Engineer: The surface this antibody Fv covers is mostly helical, with hydrophobic side chains set among charged ones. It belongs to the ribonuclease P protein component from Cytophagales.

The target sequence is: MKFGFPVTERLKSKKIIQSLFPKGKDAFVYPIKVKYILHPTPSNTPPQVLFTVPKRTFKRAVDRNAIKRLLKEAYRLNKHLLHDEAGSYKIAYIAFVYIAKEKLPFDTIERKTISVFERLKG

The starting design is: VH: QVQLVQSGAEVKKPGASVKVSCKASGYIFTYYAIHWVRQAPGQGLEWMGRINPKNGGTKYAPRLQDRVTMTRDTSTSTVYMELSSLRSEDTAVYYCARSYVKLPVMQYWGQGTTVTVSS VL: DVVMTQSPLSLPVTLGQPASISCKSSQSLVNKKGYTYLNWFQQRPGQSPRRLIYEVSIQFSGVPDRFSGSGSGTDFTLKISRVEAEDVGVYYCMQILDGIGTFGQGTRLEIK

Folding the sequences together gives this model.
């Protein structure tokens, strides 16, 4: 099982990001909120992903970057759960938003990442 | 679509063994665990164990661990549950159910396999 | 072994009224990592069980909003805000602590 997270899977387009938060679908499993846009039809193109940690909750960049690293690692290890039997993806763009006021352990973040994926399957 | 299709009904005598199959389709077989749950007539659900098809790793209910064996064949996307030394109280419908490996939920269930143990 | 005790075992309800099912465990279901794997299932007459709720309170995709789960530690509840005719069946809670699962006895929901 491959666990890469190449740069091509990182969401950087300002236009897409600006539409994602007001127009995207959402799902929520504490401490993770996701905003996402589907492909019009399932595609072999992997999702482009963004991870955010609000400055209002964690004022120091080092703390935000540590949490982002945990979110990225949890995604990297489990993103294989997002494609179907044909290797197609329903999700085109997805943003993860960390909403807890404390830094949670990796194991918690990973299991909640899987849990939010279950919300997206359907 | 995710589907779990189980083998047909079985009638067995006490002391025999039964092996029930659960064929998975509509997803990548090795990405998910399979649990086995049984239900005696008029009774509730009893968890029997689970298998991780990627590595064959198993966990069994303590009451059954001496008699139950779960295996898989990744080339046919099939999980097997074998129960040995059958008794009349093993008469039940046997279900397989798919779950995430790291988040133990049972998302999709097979249709059930009736096993009858009678003399 | 963790014992799961449901109450009531039989629950007659008038259509359109709320229903509440209790599930209590013999020990805390919070594992060493702080997780609580408490699930709820529905079994309609003559059918396989189907998923409703996972991790205490999270609805599976496709489950009607009228189903909700709550609780912590040893005490858990499934609520149906307005019972519909299709809700007839048996409801099970299930826990998984340290990789070993157990079910409650089931609660039979019937329409009066």
């Amino acid at each position: 099982m491959k666990f890469g997270f190449p740069v091509t899977e990182r969401l950087k387009s300002k236009k897409i990001i600006q539409s994602l938060f007001p127009k995207g679908k959402d799902a929520f499993v504490y401490p993770i909120k996701v905003k996402y846009i589907l492909h019009p039809t399932p595609s072999n193109t992997p999702p482009q992903v963004l991870f955010t940690v609000p400055k209002r909750t964690f004022k120091r960049a080092v703390d935000r970057n540590a949490i982002k690293r945990l979110l990225k690692e949890a995604y990297r290890l489990n993103k294989h759960l997002l494609h179907d039997e044909a290797g197609s993806y329903k999700i085109a763009y997805i943003a993860f938003v960390y909403i807890a006021k404390e830094k949670l352990p990796f194991d918690t973040i990973e299991r909640k990442t899987i849990s939010v994926f279950e919300r997206l399957k359907g | 679509q995710v589907q779990l299709v189980q083998s047909g009904a079985e009638v067995k005598k006490p002391g025999a063994s039964v092996k029930v199959s659960c064929k998975a389709s509509g997803y990548i077989f090795t990405y998910y665990a399979i649990h086995w749950v049984r239900q005696a007539p008029g009774q509730g659900l009893e968890w029997m164990g689970r298998i991780n098809p990627k590595n064959g790793g198993t966990k069994y209910a303590p009451r059954l661990q001496d008699r139950v064996t779960m295996t898989r064949d990744t080339s046919t996307s099939t999980v097997y549950m074998e129960l040995s030394s059958l008794r009349s109280e093993d008469t039940a419908v046997y279900y397989c159910a798919r779950s995430y490996v790291k988040l133990p939920v049972m998302q999709y269930w097979g249709q059930g396999t009736t096993v009858t143990v009678s003399s | 072994d963790v014992v799961m005790t449901q109450s009531p075992l039989s629950l007659p309800v008038t259509l359109g009224q709320p229903a509440s099912i209790s599930c209590k465990s013999s020990q805390s279901l919070v594992n060493k990592k702080g997780y609580t794997y408490l699930n709820w299932f529905q079994q309609r007459p003559g059918q396989s069980p189907r998923r409703l709720i996972y991790e205490v309170s999270i609805q599976f995709s496709g489950v009607p909003d009228r189903f909700s789960g709550s609780g912590s530690g040893t005490d858990f509840t499934l609520k149906i805000s307005r019972v519909e005719a299709e809700d007839v069946g048996v409801y099970y809670c299930m826990q998984i602590l340290d990789g070993i699962g157990t079910f409650g006895q089931g609660t039979r929901l019937e329409i009066k």

Numbering runs sequentially along each chain. How do the two meet?

Analyst: The heavy chain lies over the target's Leu81, Ile114 and Glu118, while the light chain follows it from Asp107 to Gly122. All structures and outcomes here are computed predictions, judged at the interface, and none is measured.

Engineer: The start is our reference until something outranks it. What about heavy-chain Lys54 to Phe with Gln107 to Arg?

Analyst: That ranks higher and becomes the reference. Phe54 rests against the target's Met1, which lysine only grazes. Arg107 forms a salt bridge with target Glu118, where glutamine offers a hydrogen bond. Either substitution could account for the gain.

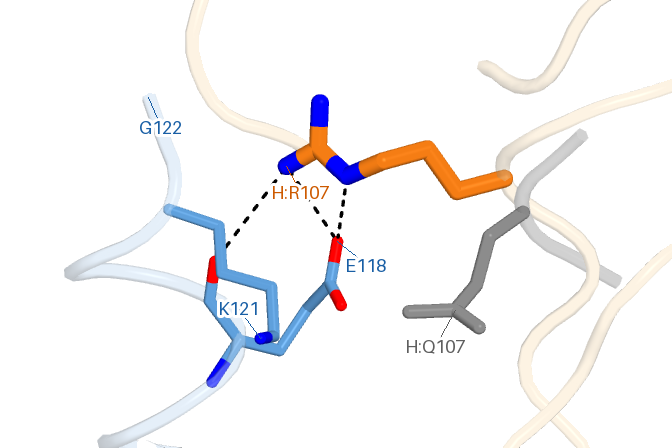
Heavy-chain Gln107 to Arg near target Glu118, Lys121 and Gly122, with the old side chain gray, the new orange and the target blue. Each close-up shows one of several predicted models, with close polar atoms joined by dashes; the text follows the consensus of the predictions, so the two can differ.

Engineer: And heavy-chain Tyr100 to Met with light-chain Tyr37 to Trp?

Analyst: The pair ranks far lower, with no reliable placement on the target. Tyr100 touches target Leu81, Ile114 and Lys121 and hydrogen-bonds to Glu118, while Tyr37 bonds to target Arg111. Methionine lacks both ring and hydroxyl, a plausible cost, though tryptophan's bulk may contribute.

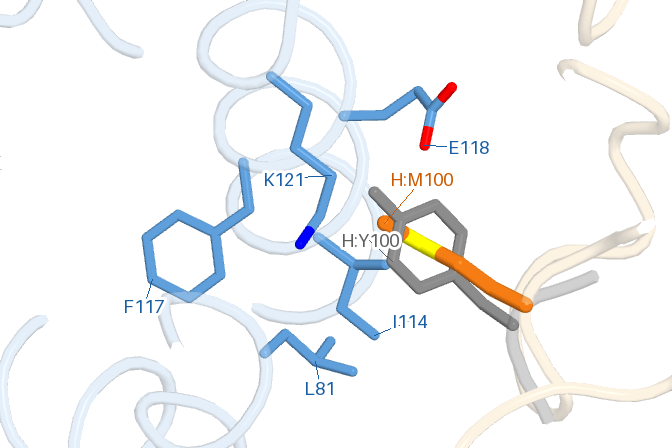
Heavy-chain Tyr100 to Met among target Leu81, Ile114 and Glu118.

Engineer: What does heavy-chain Met106 to Phe do alone?

Analyst: It comes out ahead in the prediction and joins the reference. Neither side chain at this CDR-H3 position consistently touches the target, although light-chain Tyr54 gains contact with target Arg119. The benefit may be indirect, perhaps through loop support.

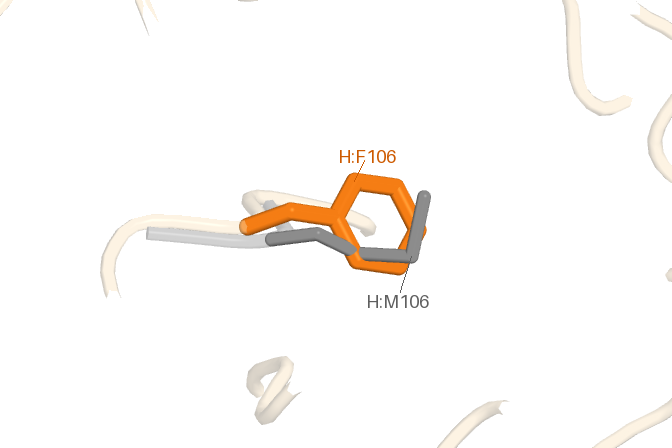
Heavy-chain Met106 to Phe, with no target residue close enough to draw.

Engineer: How about heavy-chain Gly26 to His and Tyr31 to Arg?

Analyst: This trial falls far behind, and its pose is uncertain. In the reference, Gly26's backbone bonds to target Glu85, and Tyr31 lies against target Met1 and His80. Losing either glycine's flexibility or the aromatic packing could unsettle CDR-H1.

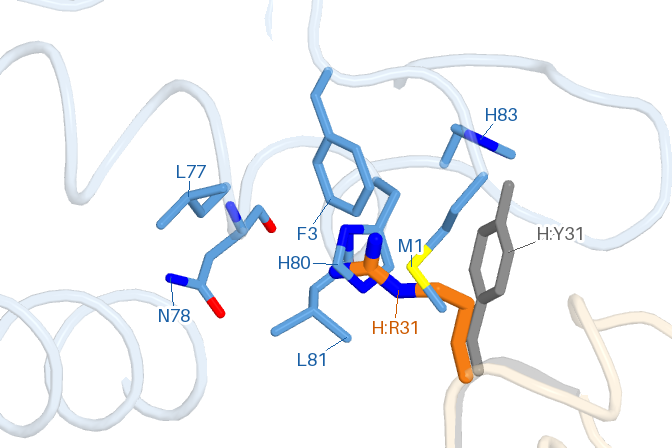
Heavy-chain Tyr31 to Arg, overlaid on the reference pose near target Met1 and His80.

Engineer: Heavy-chain Tyr32 to Leu with light-chain Gln59 to Trp?

Analyst: That is predicted to bind more weakly. Leu32 hardly reaches target Leu81 and loses tyrosine's hydrogen bond to target Lys121. Trp59 keeps a backbone bond to target Arg119 and adds packing there, apparently too little to compensate.

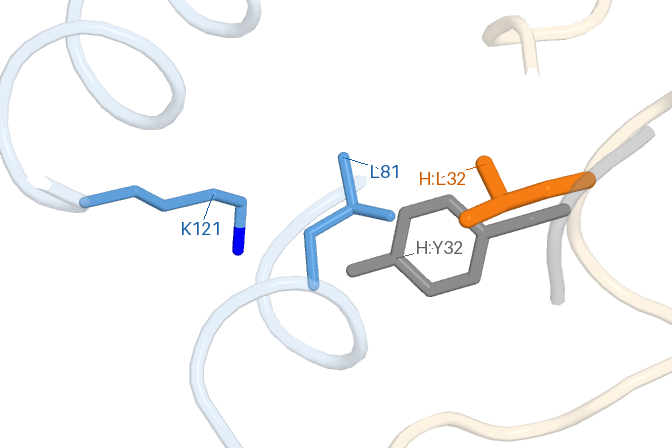
Heavy-chain Tyr32 to Leu beside target Leu81 and Lys121.

Engineer: What happens with heavy-chain Lys102 to Asp?

Analyst: It ranks far lower, without a dependable pose. Lysine lies along target Ile114 and makes a salt bridge with target Glu110. Aspartate is shorter and negative, so it probably trades that attraction for repulsion.

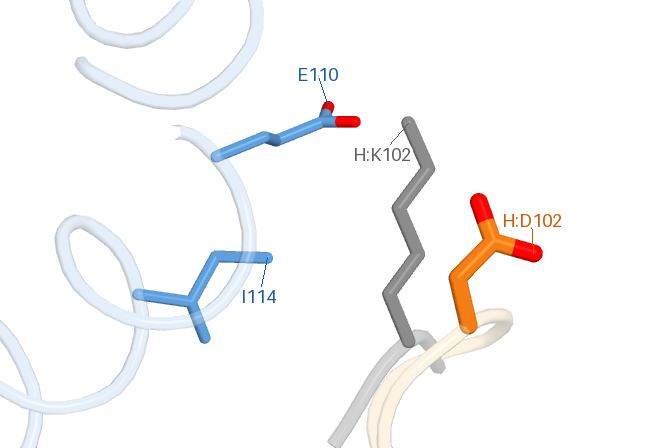
Heavy-chain Lys102 to Asp beside target Glu110 and Ile114.

Engineer: And heavy-chain Tyr100 to Ser and Val105 to Leu, plus light-chain Ser61 to Thr?

Analyst: They come out far behind, and the complex is not reliably modelled. In the reference, Val105 touches target Glu118 and Ser61 bonds to target Lys121's backbone. Those substitutions are conservative, so losing Tyr100's ring over the hydrophobic patch is the likeliest cause.

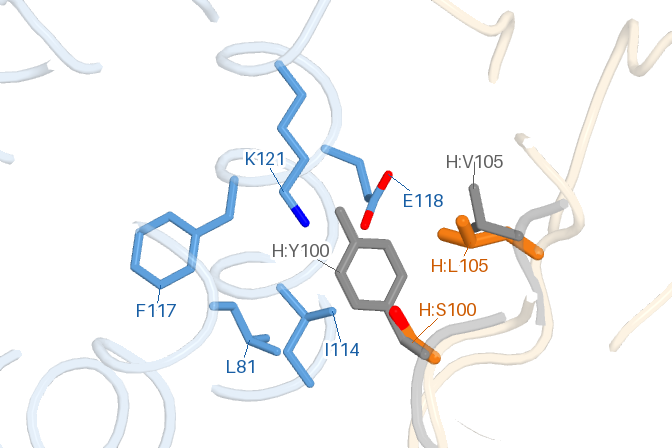
Heavy-chain Tyr100 to Ser and Val105 to Leu near target Leu81, Ile114 and Glu118.

Engineer: What of heavy-chain Tyr31 to Asn, Arg98 to Gln and Lys102 to His?

Analyst: The combination ranks far lower, with no trustworthy pose. Gln98 removes a positive charge near target Lys121, which might help. But Tyr31's ring and Lys102's salt bridge go too, plausibly outweighing any relief.

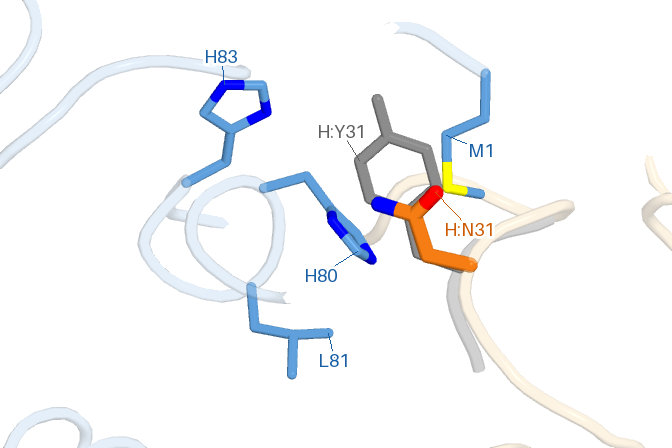
Heavy-chain Tyr31 to Asn near target Met1, His80 and His83.

Engineer: Heavy-chain Lys102 to Phe with light-chain Ser61 to Glu?

Analyst: Predicted binding is far weaker, and the placement is uncertain. Phenylalanine cannot replace lysine's charge pairing with target Glu110. Glu61 may also disturb serine's hold on the target backbone, so the effects cannot be separated.

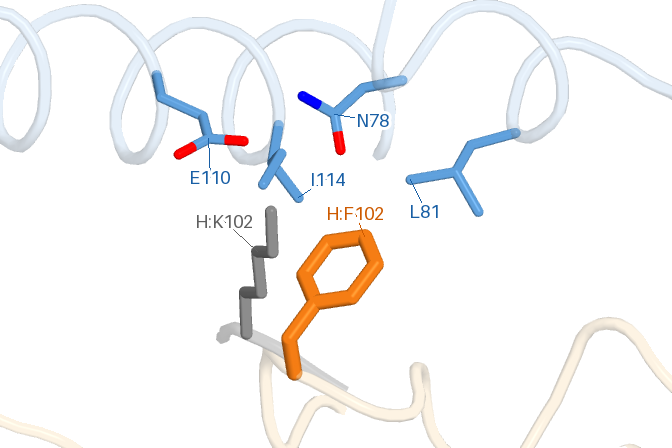
Heavy-chain Lys102 to Phe near target Leu81, Glu110 and Ile114.

Engineer: How do light-chain Tyr37 to Phe, Gln59 to Arg and Asp98 to Asn fare?

Analyst: They rank about level, so the reference stays. Phe37 still touches target Arg111, and position 59 still bonds to target Arg119 through its backbone, which needs no particular side chain. Position 98 has no consistent contact either way.

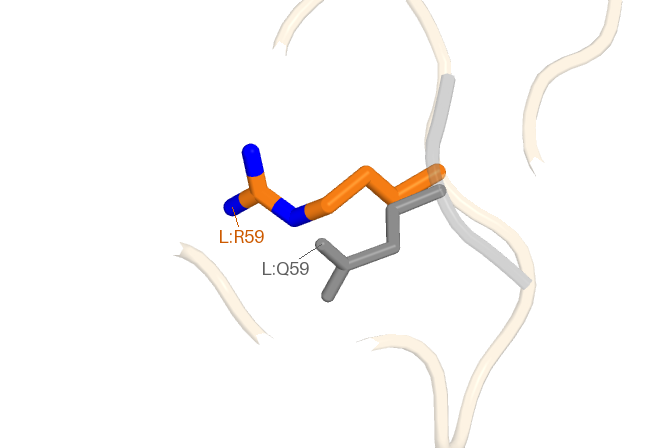
Light-chain Gln59 to Arg, with no target residue close enough to draw.

Engineer: And heavy-chain Tyr32 to Asp with light-chain Tyr35 to Val?

Analyst: That ranks lower. Asp32 only brushes target Leu81 and loses the bond to target Lys121. Val35 keeps contact with the target's Arg111 but no longer reaches its Asp107 or Thr108. Both smaller side chains cover less surface, and either could matter.

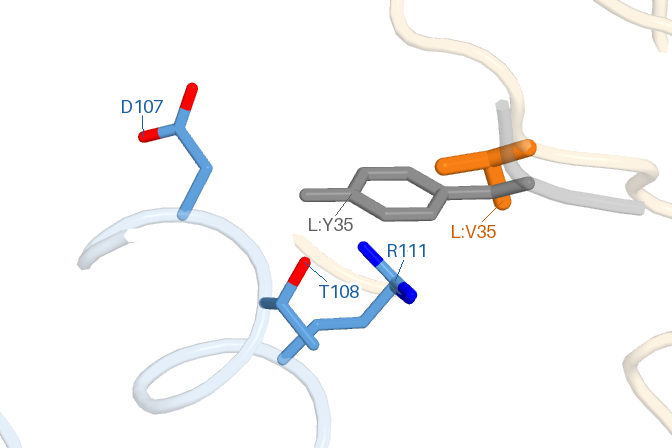
Light-chain Tyr35 to Val near target Asp107, Thr108 and Arg111.

Engineer: What about heavy-chain Arg107 to Asn alone?

Analyst: It roughly ties, and the reference keeps arginine. Asparagine gives up the salt bridge to target Glu118 and the contacts with target Lys121, yet still hydrogen-bonds to Glu118. A neutral polar partner seems sufficient here.

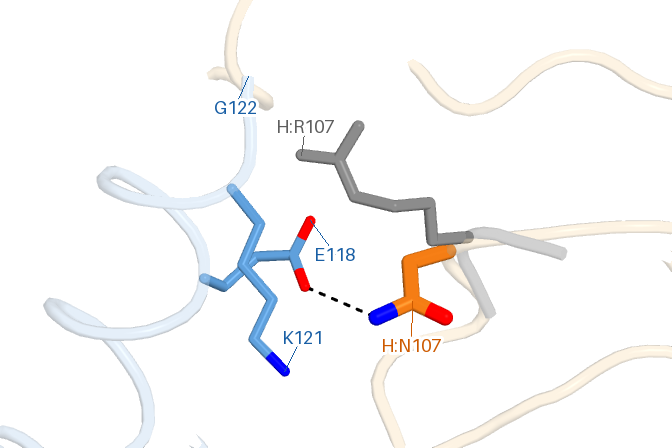
Heavy-chain Arg107 to Asn near target Glu118, Lys121 and Gly122.

Engineer: Heavy-chain Arg107 to Tyr, with light-chain Lys33 to Arg and Tyr35 to Lys?

Analyst: These come out far behind in the prediction, with no settled pose. Tyrosine may fit poorly where arginine meets target Glu118. Arg33 could alter the salt bridge to target Asp107, and Lys35 replaces a ring with positive charge beside target Arg111. No single cause is isolated.

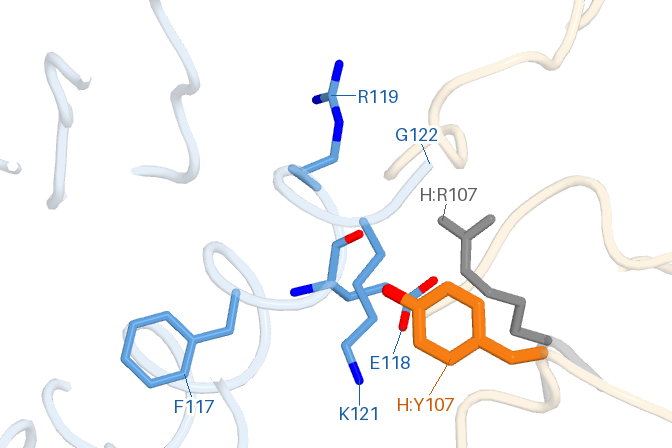
Heavy-chain Arg107 to Tyr, overlaid on the reference pose near target Glu118 and Lys121.

Engineer: What follows from heavy-chain Tyr32 to Ser with light-chain Tyr37 to Met?

Analyst: The variant ranks far lower and cannot be placed with confidence. Serine is probably too short for Tyr32's contacts with target Leu81 and Lys121, while Met37 removes the ring against target Arg111.

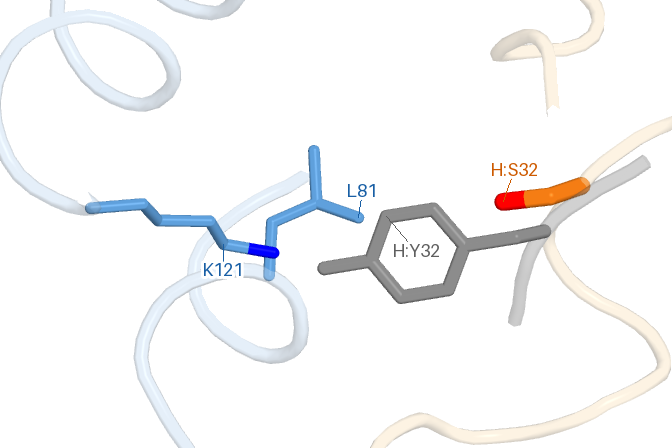
Heavy-chain Tyr32 to Ser beside target Leu81 and Lys121.

Engineer: And heavy-chain Val105 to Ile with light-chain Ser57 to Asp?

Analyst: This is predicted to bind more tightly, and both enter the reference. Ile105 touches target Glu118 as valine does, and position 57 makes no stable contact before or after. Light-chain Tyr35 gains a hydrogen bond to target Asp107, but other contacts disappear, leaving the gain without a clear explanation.

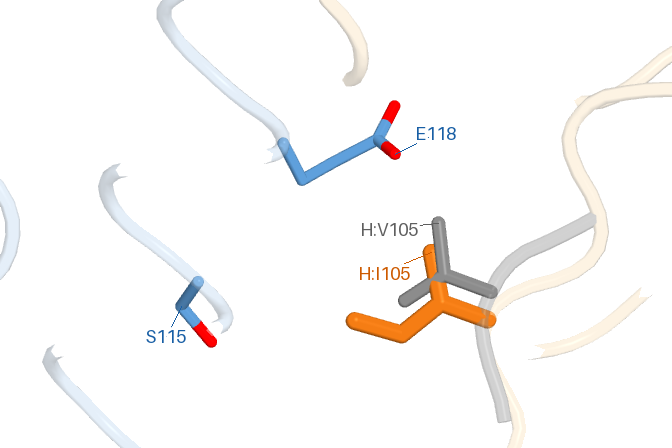
Heavy-chain Val105 to Ile near target Ser115 and Glu118.

Engineer: How about heavy-chain Tyr32 to Ser with light-chain Ile58 to Met?

Analyst: It ranks far lower. Met58 settles against target Val29, which isoleucine only skims, but Ser32 loses target Leu81 and Lys121. Neighboring CDR-H1 residues also lose contacts with target His83 and Glu85, suggesting that Tyr32 helps seat the loop.

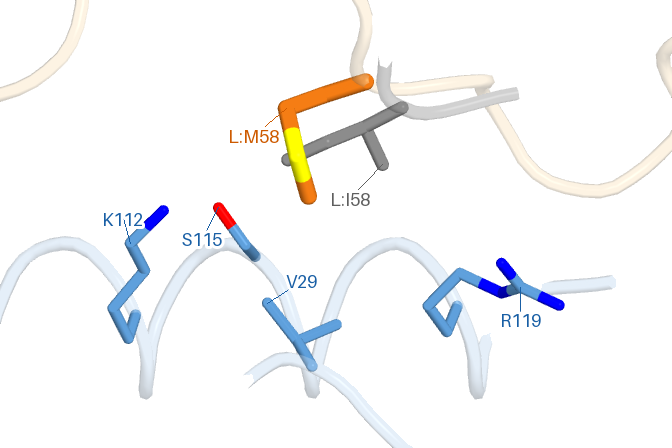
Light-chain Ile58 to Met near target Val29, Lys112 and Arg119.

Engineer: What about heavy-chain Tyr27 to Trp, with light-chain Tyr37 to Leu and Tyr54 to Thr?

Analyst: That comes out ahead and becomes the reference. Position 27 still only grazes target Glu85, and Leu37 drops a marginal contact with target Arg111. Thr54, in the framework, gives up tyrosine's contacts with target Ser115 and Glu118, while light-chain Arg51 gains a salt bridge to that glutamate. The smaller threonine may make room for it, though the substitutions are not tested separately.

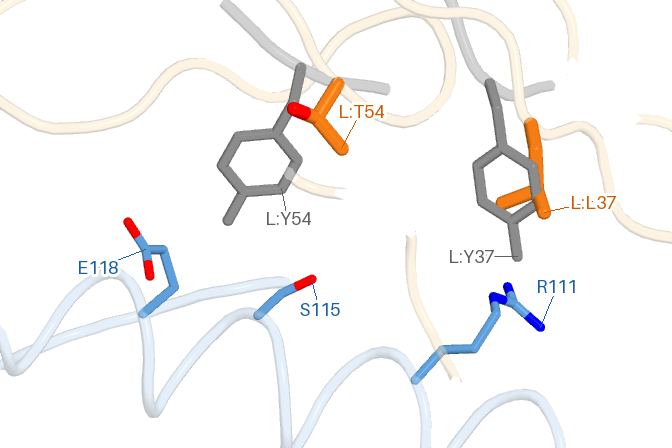
Light-chain Tyr54 to Thr and Tyr37 to Leu near target Arg111, Ser115 and Glu118.

Engineer: Which design ranks highest overall?

Analyst: This last reference, which ranks far above the start and has a confidently predicted interface. It carries heavy-chain Trp27, Phe54, Ile105, Phe106 and Arg107, with light-chain Leu37, Thr54 and Asp57.

Its sequence is: VH: QVQLVQSGAEVKKPGASVKVSCKASGWIFTYYAIHWVRQAPGQGLEWMGRINPFNGGTKYAPRLQDRVTMTRDTSTSTVYMELSSLRSEDTAVYYCARSYVKLPIFRYWGQGTTVTVSS VL: DVVMTQSPLSLPVTLGQPASISCKSSQSLVNKKGYTLLNWFQQRPGQSPRRLITEVDIQFSGVPDRFSGSGSGTDFTLKISRVEAEDVGVYYCMQILDGIGTFGQGTRLEIK

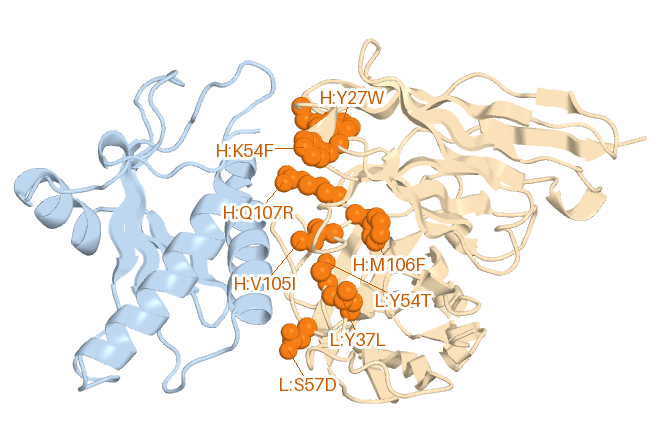
The final complex, with the target pale blue, the binder pale orange and side chains that differ from the start as orange spheres.

Engineer: So what does this target want from a binder?

Analyst: The predictions favor tyrosines at heavy-chain 32 and 100, whose rings cover target Leu81 and whose hydroxyls can reach target Lys121 or Glu118. Aromatics at heavy-chain 31 and 54 appear to suit target Met1, as light-chain Tyr35 suits target Arg111.

They also favor complementary charges: heavy-chain Lys102 for target Glu110, light-chain Lys33 for target Asp107, and light-chain Glu55 for target Arg111 and Lys112. Target Glu118 pairs with light-chain Arg51 and heavy-chain Arg107, though asparagine serves about as well at 107. Away from direct contact, phenylalanine is favored over methionine at heavy-chain 106.

The clearest thing to avoid is reversing the charge of heavy-chain Lys102. Replacing heavy-chain Tyr31, Tyr32 or Tyr100, or light-chain Tyr35, also consistently ranks lower, though always alongside other substitutions.